Q: How does a small helical binder settle onto a surface where lysines and arginines lie among glutamates, a valine and a tryptophan? Charged groups are costly to take out of water, while nonpolar ones favor burial, and this site on archaeal 30S ribosomal protein S4 mixes the two.

The target sequence is: MKRKHKSYSRPKRPFDKARIEKEAGIKEEYGLKNKVEIWKADSRIKSIREKAKKLISSGHEKQKALFERLKKIGFKADSISDVLSLEKEDYLKRRLQTVVFKKRIARSPKHARQMIVHKKILVDGRVINSPSYIVPVEFEEKISVKTKPKAEKTREPEIKND

The starting minibinder, 72 residues long, is: GIMMKFKKFLEKLKKDVRENGFEALAQAEQKFDHWIDENSDDVSEKIYKKFEKQYKAAAEQLQKELEALAAQ

A: Everything said here about structures and binding comes from computation, not measurement. The binder presents helix 2, helix 3 and the loop between them. On helix 2, E29 and D33 pair with target R44, while I36 and D37 meet target K40. The loop lies along target K33, N34 and V36. On helix 3, E45 pairs with target R19, Y48 rests against target W39 and K40, and E52 reaches target S43 and R44.

Q: What do Y48F and E52D do together in helix 3?

A: The pair is predicted to be beneficial. F48 keeps the ring against target W39 and K40 and adds contact with S43. D52, like the glutamate it replaces, hydrogen-bonds to target S43 and forms a salt bridge with R44. Removing a hydroxyl and shortening the acid may let the helix fit more closely, though neither substitution can be credited alone. This mutant becomes the parent, the design on which further substitutions are made and judged.

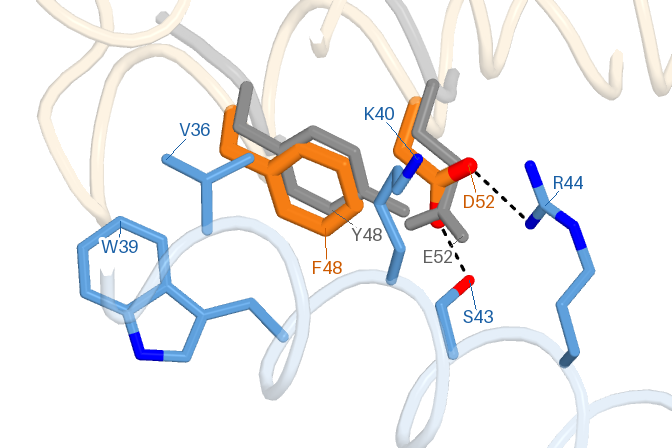
Y48F and E52D beside target W39, K40, S43 and R44, with old side chains gray, new ones orange and target residues blue. In every panel, a dashed line is a polar contact in that particular model; the description keeps to bonds found in a majority of the models.

Q: What about S40F in the loop, with D52E?

A: The predicted effect is strongly negative. In the parent, S40 hydrogen-bonds to target N34 and touches V36, and D52 engages S43 and R44, but the mutant cannot be placed reliably. Since glutamate at 52 is accommodated in the starting design, the likelier cause is a phenyl ring crowding the loop.

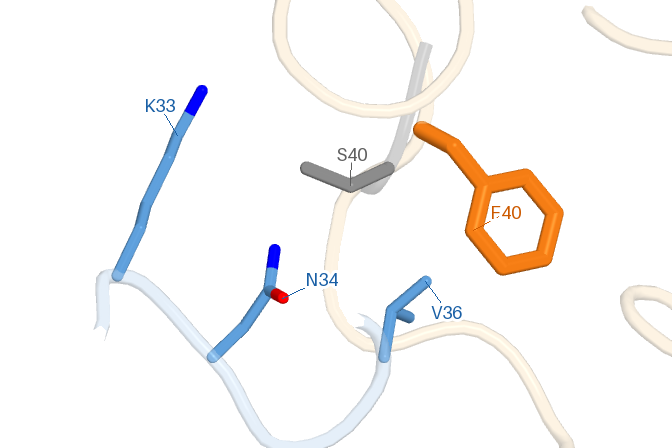
S40F with target K33, N34 and V36.

Q: Suppose I36E and F48D put acids on helices 2 and 3?

A: That mutant is far less likely to bind, by the model, and has no dependable docked arrangement. The parent's I36 and F48 both lie against target K40, and F48 also covers W39. Although lysine ends in a positive charge, its stem is hydrocarbon, so carboxylates probably make poor replacements for this nonpolar packing.

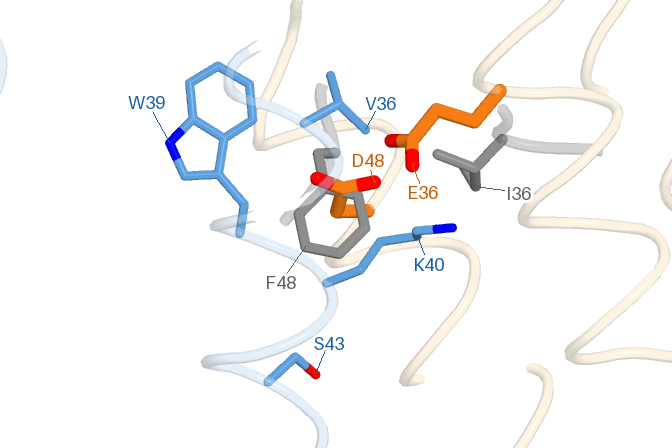
I36E and F48D laid onto the parent's pose, with target V36, W39, K40 and S43.

Q: How does Q30V in helix 2 fare with E45I in helix 3?

A: It is expected to hurt considerably. I45 still touches target W39 but cannot make the glutamate's salt bridge to R19. Position 30 only grazes the target before and after. Elsewhere, binder D37 loses its hydrogen bond to target S132, and binder S40 its contact with V36. The missing charge pair is a plausible cause.

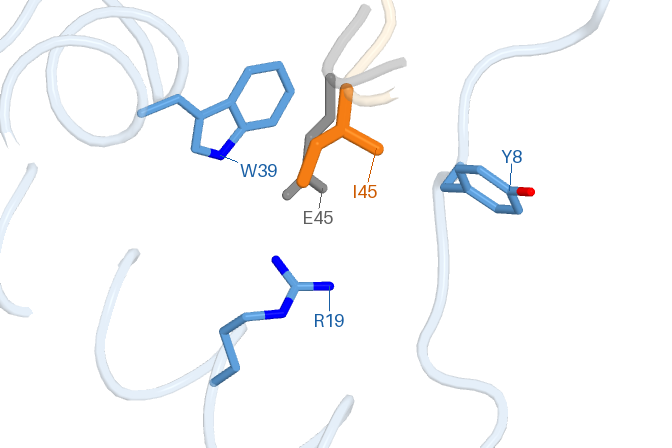
E45I among target Y8, R19 and W39.

Q: And valine at two positions, S40V and E45V?

A: This is predicted to be deleterious. V40 leans on target K33 and has a backbone hydrogen bond to N34, while V45 contacts target K35, V36 and W39. Helix 2 even gains contacts with target S130 and Y133. The bridge to R19 is again absent, however, and the added contacts apparently do not repay what the serine and glutamate provide.

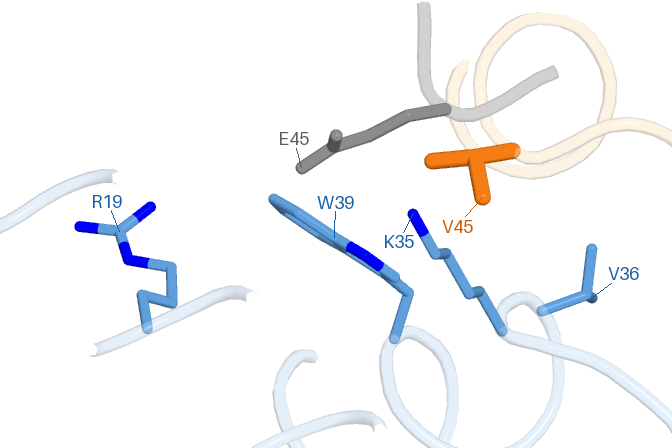
E45V with target R19, K35, V36 and W39.

Q: What happens with E29Q and H34Q, both in helix 2?

A: The pair is predicted to be neutral, so the parent stays. Q29 remains against target R44, with a hydrogen bond replacing the salt bridge, and binder D41 gains a bridge to target K33. Neither residue at 34 has a persistent partner. An amide with glutamate's reach seems an adequate stand-in at 29.

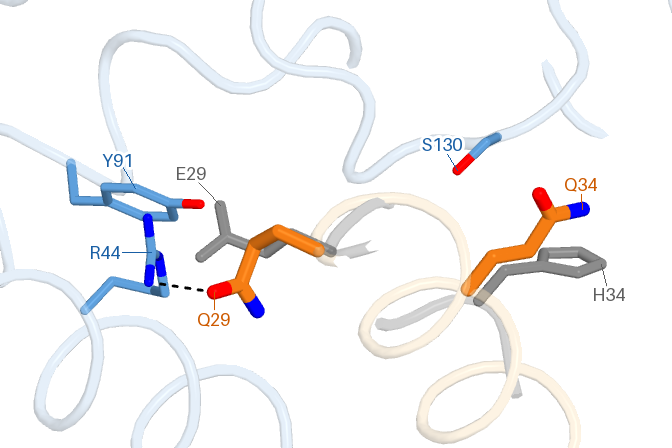
E29Q and H34Q with target R44, Y91 and S130.

Q: What of Q30I, combined with S44N in the loop?

A: This mutant is expected to help, and it becomes the parent. Q30 brushes target Y133, whereas I30 makes no lasting contact, and position 44 only skims target W39 as either serine or asparagine. The contacts do not explain the gain.

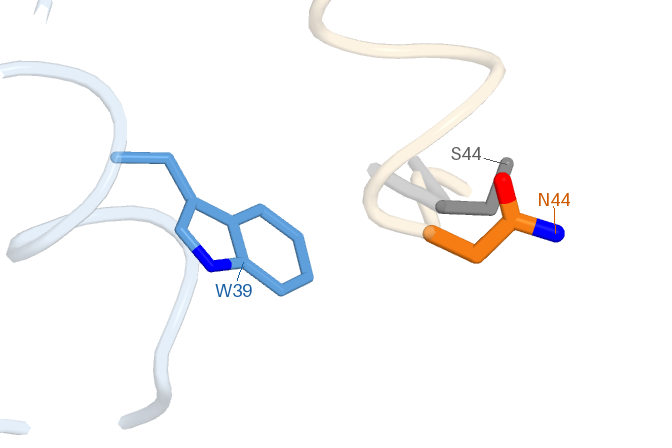
S44N near target W39.

Q: How do E45L and K56Y in helix 3 compare with that parent?

A: Their predicted effect is negative. Y56 gives up the lysine's hydrogen bond to target S43, bonding instead to R44 and lying against R44 and S47. L45 keeps contact with target W39 and removes an acid from the vicinity of target E23, but forfeits the bridge to R19. That loss may outweigh the relief of repulsion, though the tyrosine could also contribute.

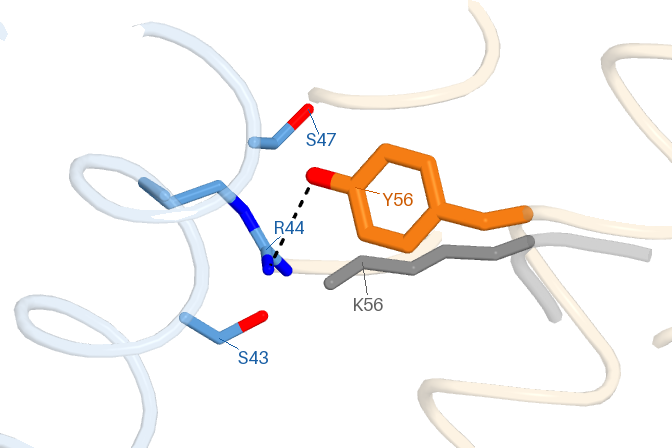
K56Y with target S43, R44 and S47.

Q: What if D33W in helix 2 accompanies K56Q?

A: The model makes binding much less likely. W33 lies against target K40 and R44, but the aspartate's salt bridge to R44 and backbone hydrogen bond to K40 disappear, as does binder V43's contact with target V36. Q56 retains the hydrogen bond to target S43 and adds S47, so suspicion falls mainly on exchanging a small acid for a bulky ring.

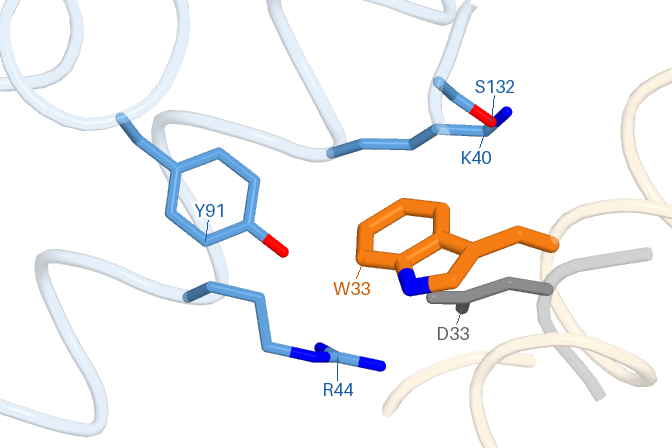
D33W with target K40, R44, Y91 and S132.

Q: What is the effect of H34Q with N44D?

A: The prediction is essentially unchanged, and neither substitution is kept. Position 34 still has no steady partner, and D44 only brushes target W39, as asparagine does. Both positions seem peripheral enough to accept these polar exchanges.

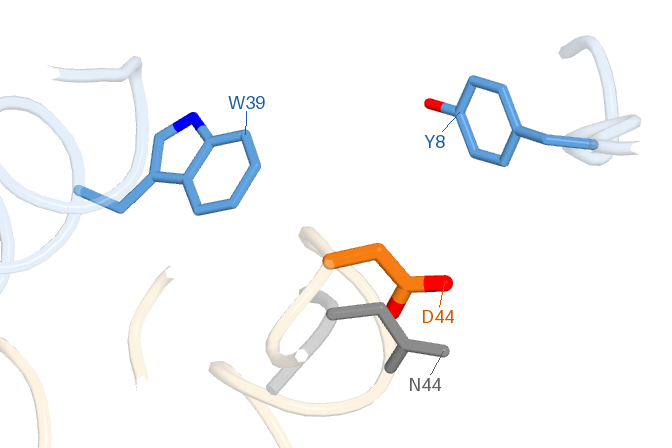
N44D with target Y8 and W39.

Q: And F32N in helix 2, with V43I in the loop?

A: This mutant is more likely to bind, by the model, and takes over as parent. I43 rests on target V36 just as valine does, and its extra carbon may fill that nonpolar contact better. Position 32 has only a glancing contact with target R44 either way. With the partners unchanged, the source of the gain remains uncertain.

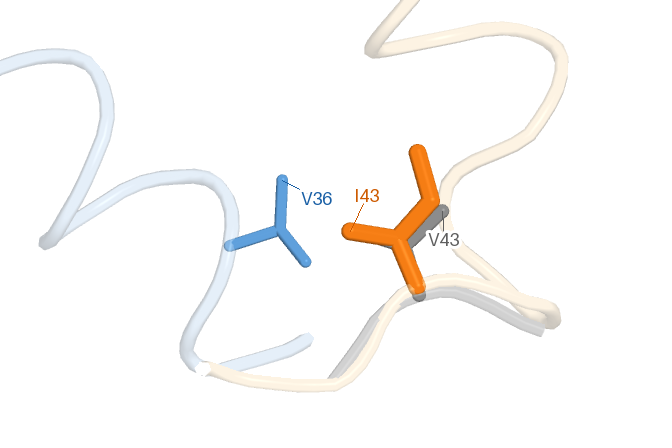
V43I beside target V36.

Q: What comes of F48Y with D52N?

A: They are predicted to be strongly deleterious. Y48 contacts target W39, K40 and S43, as phenylalanine does. N52 preserves the hydrogen bond to S43 but, being uncharged, loses the salt bridge to R44. Because asparagine is nearly the shape of aspartate, this suggests that charge matters at 52, although the restored hydroxyl at 48 may share the blame.

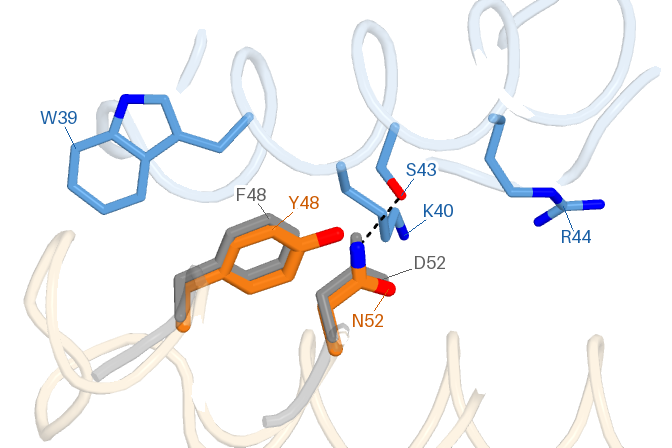
F48Y and D52N with target W39, K40, S43 and R44.

Q: How about E29N with N44S?

A: The combination is expected to hurt. E29 lies along target R44 and pairs with its charge, whereas the shorter N29 hardly reaches it. S44 remains at the fringe of target W39, and binder E45 is no longer close to target E23. Given that glutamine is tolerated at 29, lost reach is a reasonable explanation, but N44S also undoes part of an earlier favorable pair.

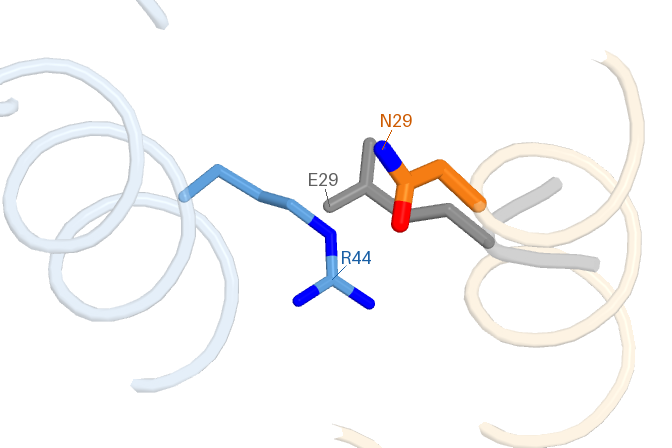
E29N beside target R44.

Q: What does the model make of E45W with D52Q?

A: It predicts a large negative effect. W45 touches target W39 and Q52 hydrogen-bonds to target S43, but the salt bridges to R19 and R44 are gone from these positions. Binder K56 also loses its bond to S43. Packing and neutral hydrogen bonds appear unable to replace these acids.

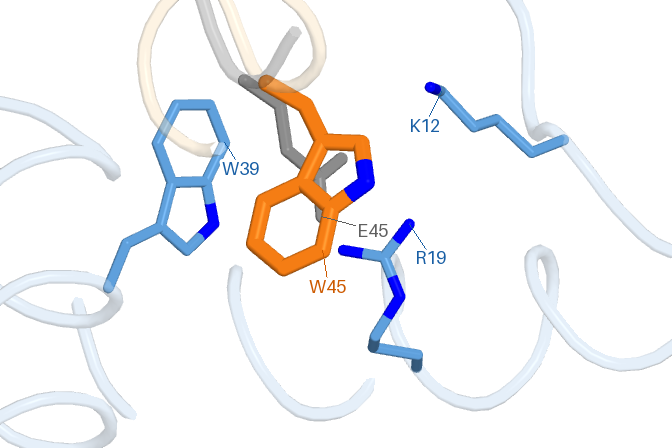
E45W with target K12, R19 and W39.

Q: What follows from D33G with N44I?

A: Binding is predicted to be far less likely, and no convincing complex emerges. Glycine removes the side chain that lies on target K40 and pairs with R44, and it may also loosen helix 2. Isoleucine replaces a polar loop residue at the edge of target W39, which could carry its own cost.

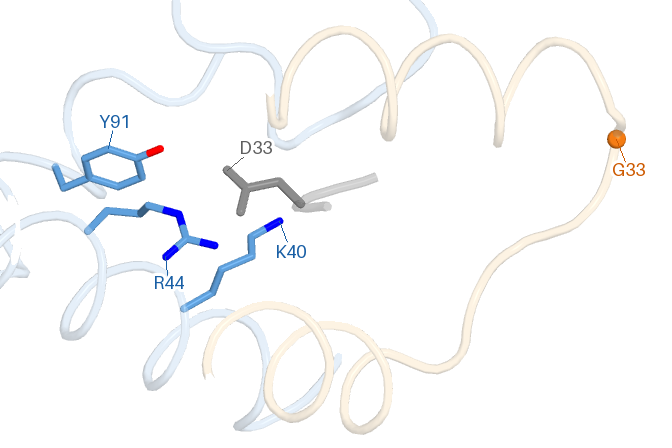
D33G laid onto the parent's pose, with target K40, R44 and Y91.

Q: And E29Y with N44I?

A: This pair is expected to hurt badly, with the binder's placement again unresolved. Tyrosine cannot reproduce E29's salt bridge to target R44 and may be too bulky there. However, both mutants carrying N44I lack a reliable pose, so the loop substitution could be responsible in either case.

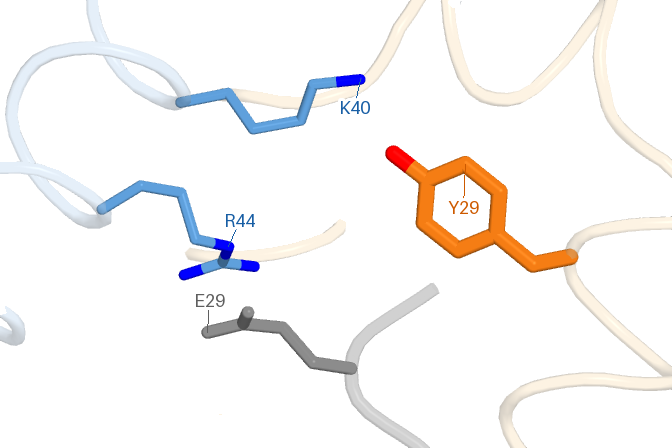
E29Y laid onto the parent's pose, with target K40 and R44.

Q: Which design ranks highest overall?

A: It is the parent carrying Q30I, F32N, V43I, S44N, Y48F and E52D. By the model, it is far more likely to bind than the starting design, and its interface is predicted with confidence.

Its sequence is: GIMMKFKKFLEKLKKDVRENGFEALAQAEIKNDHWIDENSDDINEKIFKKFDKQYKAAAEQLQKELEALAAQ

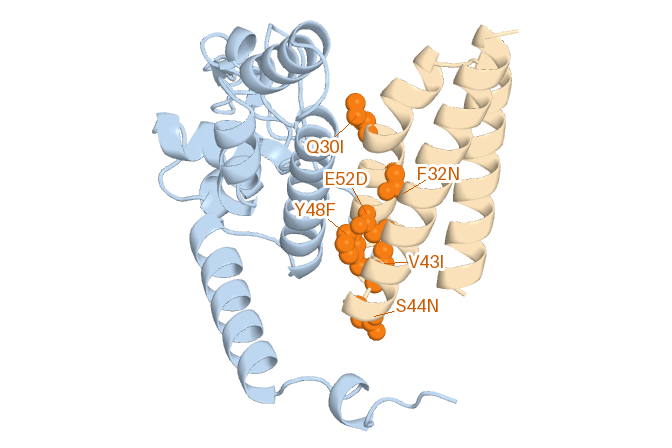
The whole final complex, with the target pale blue, the binder pale orange and side chains that differ from the start as orange spheres.

Q: What does this target want from a binder?

A: The predictions favor acids placed around a compact nonpolar patch. Binder E29, D33 and D52 converge on target R44, while binder D37, D41 and E45 pair with target K40, K33 and R19, respectively. Aspartate is favored at 33 and 52, and glutamate at 45, while 29 accepts glutamate or glutamine. For the patch, the preferred design has I36, I43 and F48 covering target V36, W39 and K40. Hydrogen bonds complete the interface, from a small S40 in the binder's loop to target N34, and from binder K56 to target S43 and S47.

The predictions disfavor acids at 36 and 48 together, hydrophobic replacements for E45, neutral amides at 52, glycine or tryptophan at 33, aromatic rings at 29 or 40, and possibly isoleucine at 44. Every mutant changes two residues, so these preferences are inferences. Across them, extra packing generally does not make up for losing a well-placed salt bridge.